The target is a nucleoside diphosphate kinase regulator from Bacillota.

Target sequence: MRKEIFITASDKQKLEKLIMEASAYETYKKDNIKKLEEELQKATVVRQEKIPDNVVTMNSHVVLENMETGEKEDYTLVYPHDADVMNNKISIMAPIGTAMLGYQVDDIIEWPVPAGTIKFKILKIVFQPEANGNYEL

Starting minibinder: MKKLSAADYYDAFEDIAKEVYEEHKDASVSMYIQAQDIAYLVVEYFAENPNISFLSVIKEKREQFLKKADKKQRKFFEELFDRFIEKAEELEQ

A model of the two together, with the target as the first chain:
């Protein structure tokens, strides 16, 4: 049974517009766009005032734990214009960003590497805009 | 003459990230993820700013990233960016 993921109505609308624009300009790899579209179609839509505070939403600051090594990495999931690798702000269109959207704390995401698949645990959400009353992001 | 898309550049750069990661025995998975994110960032910036030189974007990001890299990261990311530059030159000319 597939893991249920959650998305705010606002984030879904913005991401659908982004996908349409990206497809029109061939800006992003088609497989990544298709994967994001599929996740959005399957996601449970929740009003931004009601989204659980343990859900990864756009602009959330998340800690991932590599379950093989115990190493922890901080990421902020952002729209492409806000991406900044030097400050760990990753674009939703980047593969790791697509992989975490809508998942909850303690969920496991799988990441392909040349040698196989790495499992990352969503360890905690340091900051979620919706939990702090910010619905404009 | 057919103009290359941002997606064409991304595919080439993602392949390079994989190759460099495989060639560096001490590279971490986080360095690989950073390499993939850099590829996305450079291509995305070019797509959003079509009037700037793609090579100048790569070279600027190389300088910024390497300025902050520690000794271990420096060798990996120097190789990564050098191959990005070489590939971009090949694809544009």
């Amino acid at each position: 049974m597939r893991k249920e993921i959650f998305i705010t109505a606002s984030d879904k609308q913005k991401l659908e517009k982004l996908i349409m624009e990206a497809s029109a300009y061939e800006t992003y790899k088609k497989d990544n766009i298709k994967k994001l579209e599929e996740e959005l179609q399957k996601a449970t839509v929740v009003r931004q005032e009601k989204i659980p505070d343990n859900v990864v939403t756009m602009n959330s600051h998340v800690v991932l734990e590599n379950m093989e090594t115990g190493e922890k990495e901080d990421y902020t999931l952002v729209y492409p214009h806000d991406a900044d690798v030097m400050n760990n702000k990753i674009s939703i269109m980047a593969p790791i960003g697509t992989a975490m959207l809508g998942y909850q704390v303690d969920d496991i995401i799988e990441w392909p590497v040349p040698a196989g698949t790495i499992k990352f645990k969503i360890l905690k959400i340091v900051f979620q805009p919706e939990a702090n009353g910010n619905y404009e992001l | 003459m057919k103009k290359l898309s941002a997606a064409d550049y991304y595919d080439a750069f993602e392949d390079i990230a994989k190759e460099v990661y495989e060639e560096h025995k001490d590279a971490s998975v986080s360095m690989y993820i950073q390499a993939q994110d850099i590829a996305y960032l450079v291509v995305e910036y070019f797509a959003e700013n079509p009037n700037i030189s793609f090579l100048s974007v790569i070279k600027e990001k190389r300088e910024q990233f390497l300025k902050k890299a520690d000794k271990k990261q420096r060798k990996f990311f120097e190789e990564l960016f050098d191959r990005f530059i070489e590939k971009a030159e090949e694809l544009e000319q």

All structures and outcomes here come from computation, so tighter or weaker binding is a prediction and never a measurement.

## Mutant 1: L41Y, E48V, F65Y

On the binder's helix 2, L41 rests against target A83 and V85, and E48 grazes target H81. F65, on helix 3, covers target V85 and M86. With all three mutated, predicted affinity is essentially unchanged, and the starting design remains the current lead. Y65 keeps the phenylalanine's partners, but Y41 retains only A83, V48 finds no lasting contact, and binder I38 leaves V85.

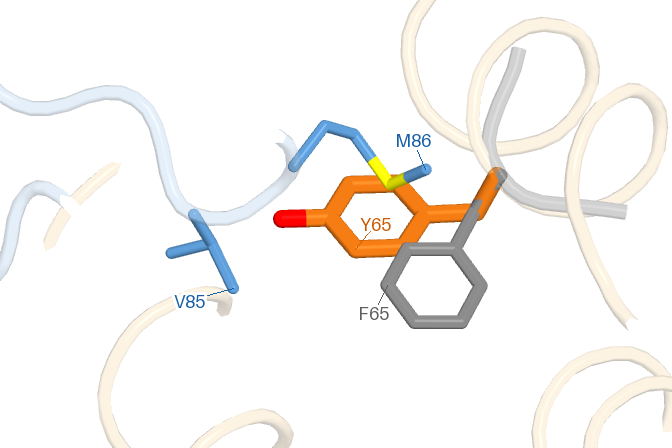
F65Y beside target V85 and M86, with the old side chain in gray, the new one in orange and target residues in blue. These views use one predicted model apiece and draw its polar contacts as dashes; the discussion ignores those that don't recur across predictions.

## Mutant 2: E14I, Y32D, Q36L, Q64Y

Binder E14, on helix 1, forms a salt bridge with target K29. On helix 2, Y32 lies against target V113 and P114, and Q36 packs and hydrogen-bonds with target W111. Q64, on helix 3, has no regular partner.

This mutant is predicted to bind more weakly and is dropped. The complex cannot be modelled reliably, so its new contacts are unknown. Losing the salt bridge or putting a carboxylate against a nonpolar patch could each be costly.

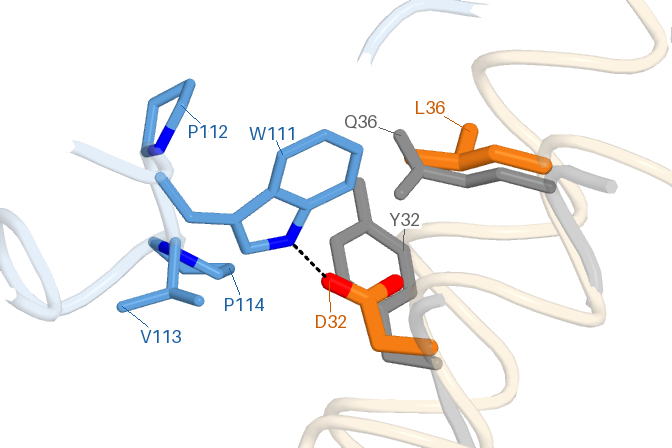
Y32D and Q36L with target W111, P112, V113 and P114.

## Mutant 3: Y10R, F65M

Binder Y10, on helix 1, leans on target K29, while F65 sits over target V85 and M86. Predicted affinity holds level, so the current lead stays. R10 hydrogen-bonds to the backbone of target E26 and Y28 and lies along Y28 and K29, while M65 keeps both of its partners. The new bonds may do little more than replace bonds to water.

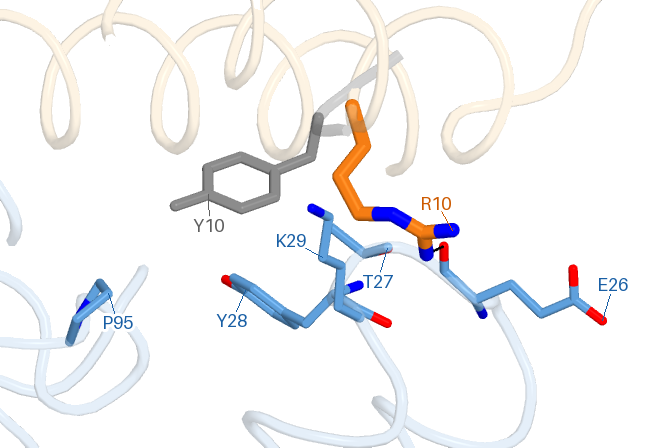
Y10R with target E26, T27, Y28, K29 and P95.

## Mutant 4: A7N

Binder A7, early in helix 1, only brushes target K29. With asparagine here, predicted affinity increases, and this becomes the current lead. N7 hydrogen-bonds to the backbone of target Y28 and K30 and rests against K30, while binder Y40 picks up K29. A somewhat larger, polar side chain probably fits this exposed loop better than a methyl group that hardly reaches it.

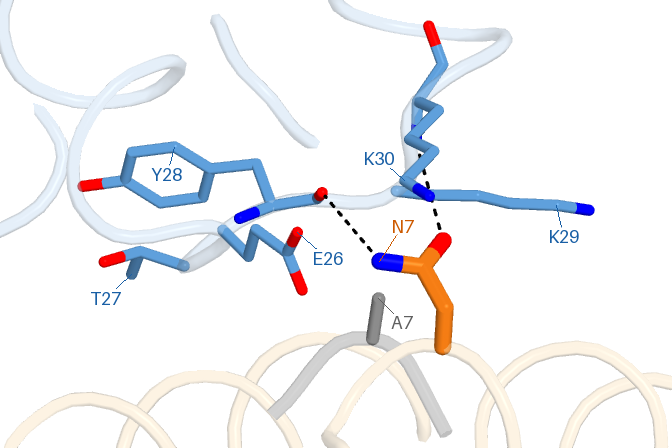
A7N beside the target stretch from E26 to K30.

## Mutant 5: S5K, Q36I, E44Y, E48H

Binder S5, just before helix 1, makes no persistent contact. In the current lead, Q36 hydrogen-bonds to target W111, E44 lies against target Y28, and E48 touches target T27 and hydrogen-bonds to Y28. The mutant is predicted to bind more tightly, and all four mutations are carried forward.

I36 packs against target P95 and W111, Y44 spans Y28 and P80, and H48 hydrogen-bonds to T27 while touching Y28. K5 stays free. Better nonpolar coverage of the target's prolines and aromatic rings is a plausible cause, though no single mutation can be credited.

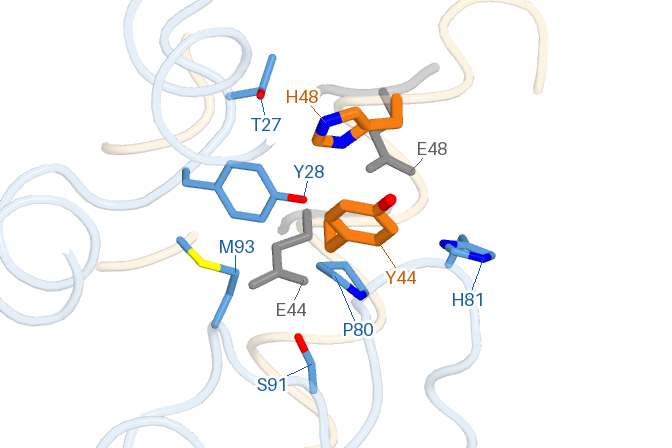
E44Y and E48H with target T27, Y28, P80, H81, S91 and M93.

## Mutant 6: I38V

Binder I38, on helix 2, touches target V85. Shortening it makes no real difference to predicted affinity, and isoleucine stays. V38 still reaches V85, suggesting that the extra carbon contributes little.

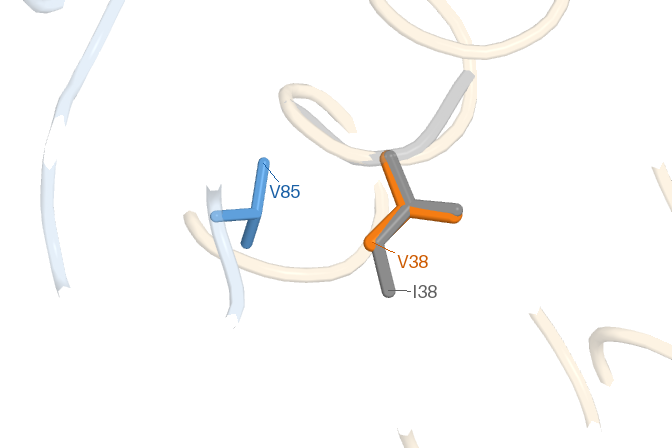
I38V next to target V85.

## Mutant 7: Y10Q, D37A

Binder Y10 now hydrogen-bonds to the backbone of target T27 and lies over Y28 and K29. D37, on helix 2, presses against target V85 and I90. Predicted affinity increases, and the double mutant takes over as the current lead.

Q10 touches only K29, while A37 keeps both nonpolar partners and binder Q34 gains V85. Alanine may spare the cost of stripping water from a carboxylate beside hydrophobic residues, and it favors a helix, but its effect is not separated from that of Y10Q.

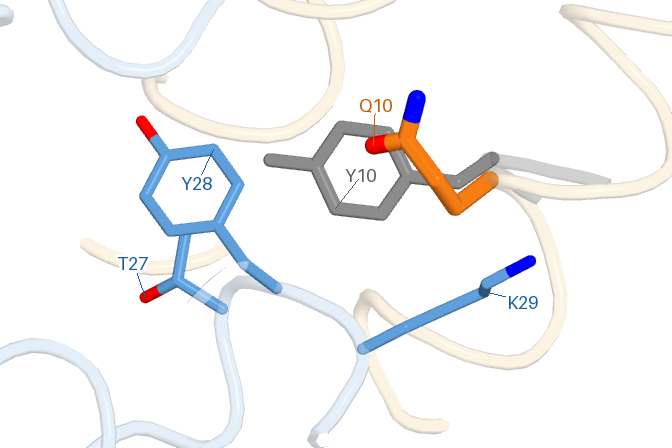
Y10Q beside target T27, Y28 and K29.

## Mutant 8: Q10E

Binder Q10 rests on target K29. Adding a negative charge leaves predicted affinity about where it was, so glutamine is retained. E10 shifts to target K30, and binder D11 moves its salt bridge from K29 to K30. Contacts seem to be traded between the lysines with no net benefit.

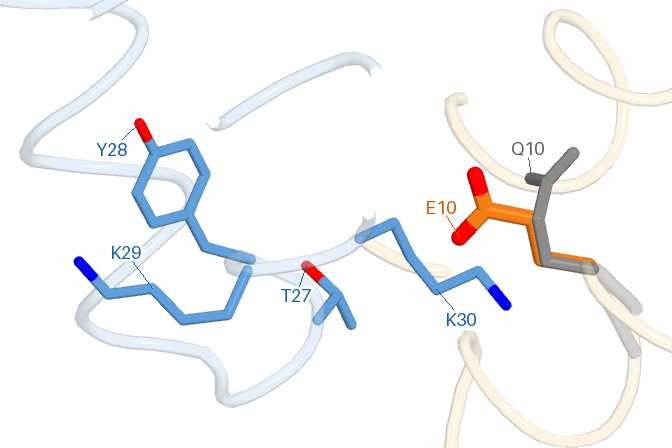
Q10E with target T27, Y28, K29 and K30.

## Mutant 9: N7G, S30R, I33Y, I36T

Binder N7 lies along target Y28 and K29, hydrogen-bonding to their backbone and that of E26. On helix 2, S30 touches target E73, I33 nestles among target Y75, I96, W111 and F120, and I36 covers P95 and W111. Here predicted affinity decreases, and the mutant is set aside.

G7 bonds to E26 and T27 through its backbone alone, and R30 adds hydrogen bonds to target Y75 and N88. However, Y33 loses Y75 and I96, and T36 has no lasting contact. Disrupted hydrophobic packing is the likely cost, though glycine could also loosen helix 1.

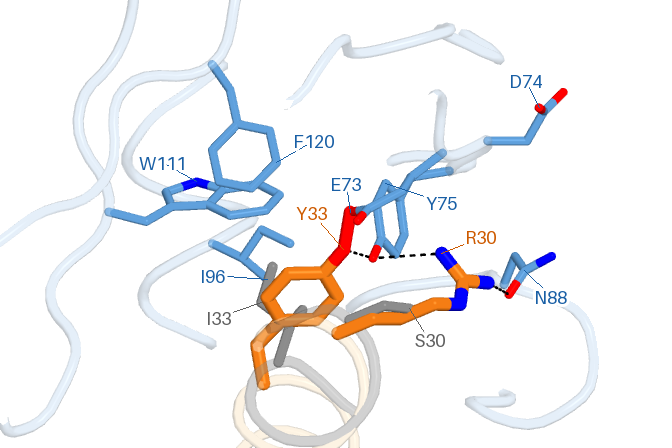
I33Y and S30R with target E73, D74, Y75, N88, I96, W111 and F120.

## Mutant 10: N7T

Binder N7 both packs against the target's E26 to K29 loop and hydrogen-bonds to its backbone. The threonine version is predicted to bind about equally well, and asparagine stays. T7 lacks those bonds but still lies against Y28 and K29, so occupying this spot may matter more than any particular hydrogen bond.

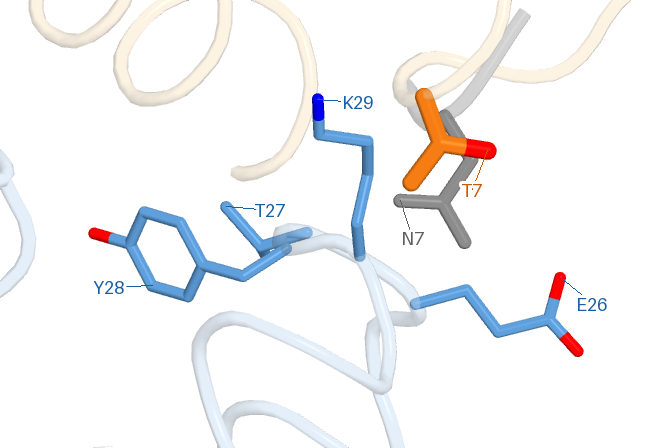
N7T beside target E26, T27, Y28 and K29.

## Mutant 11: V29A, I33L, Y40Q

All three sites are on the binder's helix 2. V29 meets target I118 and F120, and I33 sits among Y75, I96, W111 and F120. Y40 covers target Y28, M93, A94 and P95 and hydrogen-bonds to N32. The mutant is predicted to bind more weakly and goes no further.

A29 loses F120, and L33, like the earlier tyrosine, loses Y75 and I96. Q40 bonds to the backbone of M93 and A94 but gives up P95 and N32. Together, the changes probably spoil a close nonpolar fit that the new hydrogen bonds cannot replace.

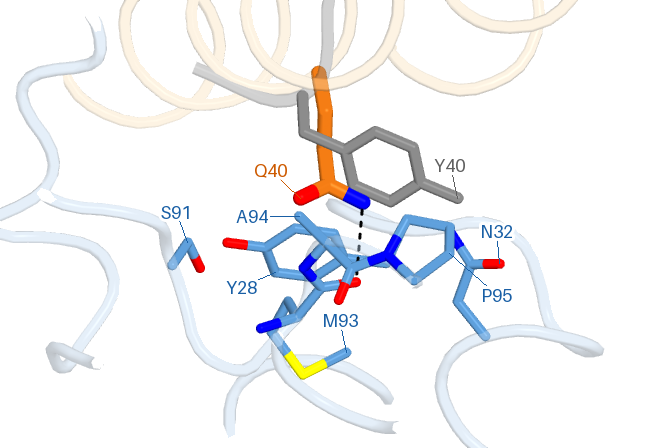
Y40Q with target Y28, N32, S91, M93, A94 and P95.

## Mutant 12: H48Y

Binder H48 touches target T27. Predicted affinity hardly moves with tyrosine, and histidine is kept. Y48 reaches target Y25 as well as T27, but this extra contact, perhaps too peripheral, brings no evident reward.

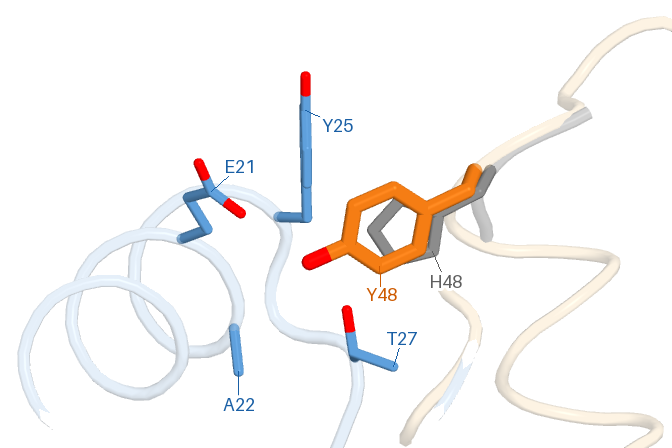
H48Y with target E21, A22, Y25 and T27.

## Mutant 13: A6K, N7D, D11S

On the binder's helix 1, A6 skims target E26 and T27, N7 grips the loop from E26 to K29, and D11 forms a salt bridge with K29. Binding is predicted to be much the same, leaving the current lead in place.

K6 touches E26 and hydrogen-bonds to the backbone of target Y25. D7 keeps only K29, and S11 gives up the salt bridge, while binder Q10 gains hydrogen bonds to K29 and N32. Gains and losses along this polar edge appear to cancel.

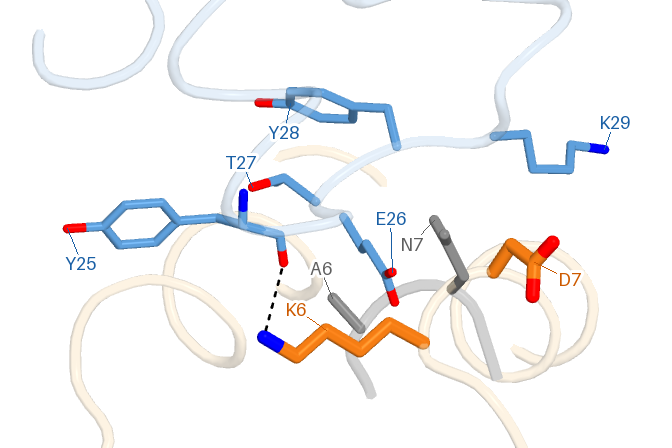
N7D and A6K beside the target stretch from Y25 to K29.

## Mutant 14: L41D

In the current lead, binder L41 packs only against target A83. With aspartate, predicted affinity increases, and the mutation is adopted. D41 makes just glancing contact with target A83, D84, V85 and S91, and binder A37 loses V85. Farther away, N7 and Q10 gain hydrogen bonds to the backbone of target E26 and K29. A subtle shift in docking is possible, but the local contacts do not explain the gain.

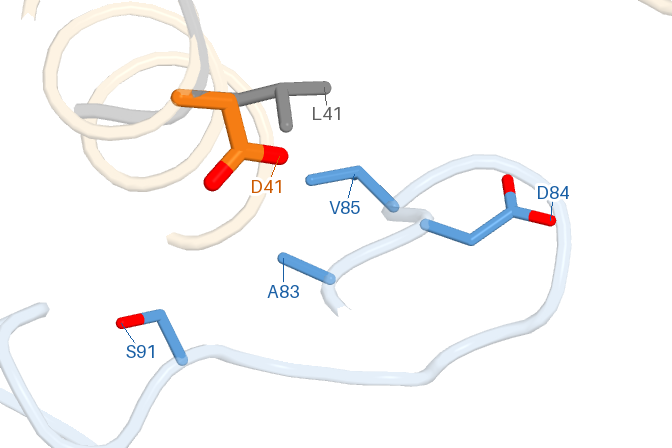
L41D with target A83, D84, V85 and S91.

## Mutant 15: V43L, F65V, E92I

Binder V43, on helix 2, touches target Y28, and F65 rests on target M86. E92, on helix 4, has no regular target partner. This combination is predicted to bind more tightly and becomes the current lead.

L43 only grazes T27 and Y28, and I92 stays clear of the target. V65 keeps M86, which binder F77 now reaches too. The smaller side chain may let M86 settle closer to helix 4, although the other mutations could act through the binder's own fold.

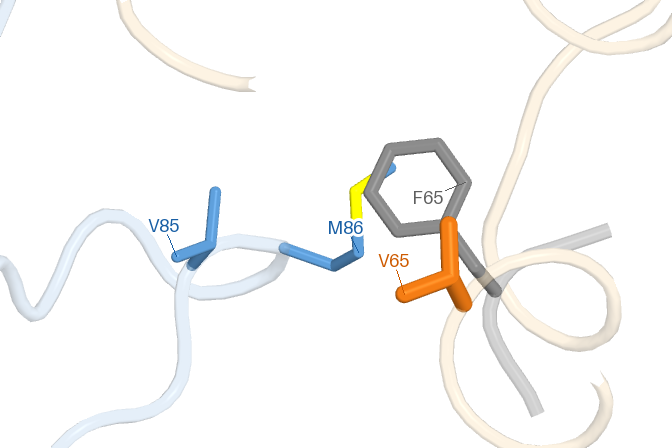
F65V beside target V85 and M86.

## Mutant 16: K68M

Binder K68, on helix 3, forms a salt bridge with target D84 and lies against M86. Methionine gives no appreciable change in predicted affinity, so lysine remains. M68 keeps M86 and adds target N87, which may offset the lost salt bridge.

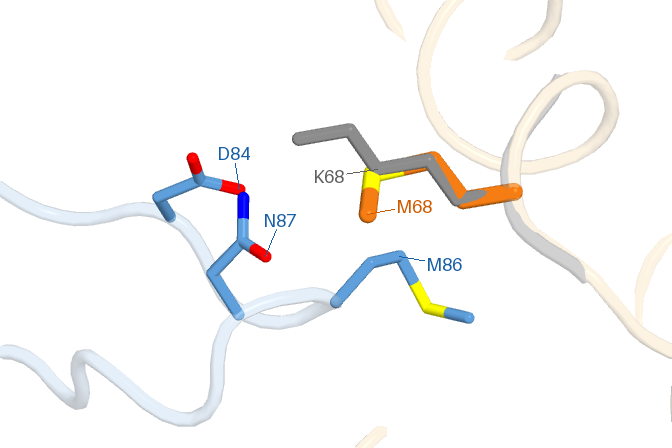
K68M with target D84, M86 and N87.

## The resulting design

Mutant 15 is the best design overall. It carries S5K, A7N, Y10Q, Q36I, D37A, L41D, V43L, E44Y, E48H, F65V and E92I. Its interface is modelled with confidence, and it is predicted to bind far more tightly than the starting design.

Final sequence: MKKLKANDYQDAFEDIAKEVYEEHKDASVSMYIQAIAIAYDVLYYFAHNPNISFLSVIKEKREQVLKKADKKQRKFFEELFDRFIEKAEELIQ

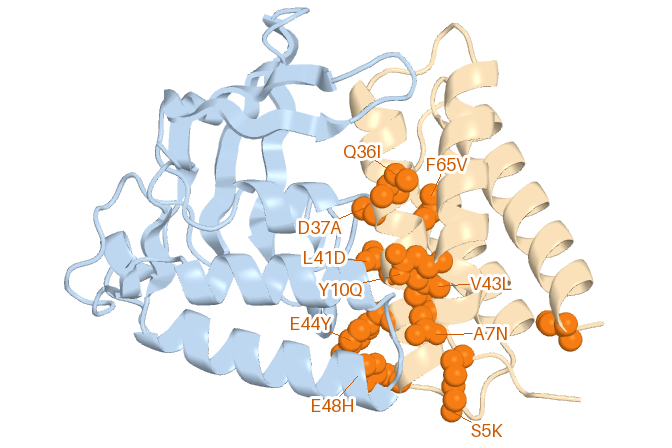
The whole final complex, with the target in pale blue, the binder in pale orange and side chains that differ from the start as orange spheres.

## What this target wants

The predictions favor a well-fitted, largely nonpolar face on the binder's helix 2. Branched aliphatic side chains at V29, I33 and I36 cover the target surface around W111 and F120, with I33 also reaching Y75 and I96. Tyrosines suit the flanks: Y32 on target V113 and P114, Y40 on Y28, N32 and M93 to P95, and Y44 on P80. Alanine at 37 fits beside target I90. Support for these choices comes from mutants with several changes, so their individual weights are uncertain.

On helix 1, the predictions favor a compact polar residue, asparagine or threonine, at position 7 against the target's E26 to K29 loop. Aspartate is favored over leucine at 41, for unclear reasons. Position 65 accepts various hydrophobic side chains against target M86, and positions 10, 38, 48 and 68 also tolerate substitution.

The changes to avoid are those that shrink, reshape or add charge to the central contacts at 29, 32, 33 and 40, or put a small polar residue at 36. Extra hydrogen bonds elsewhere are not predicted to make up for lost packing there.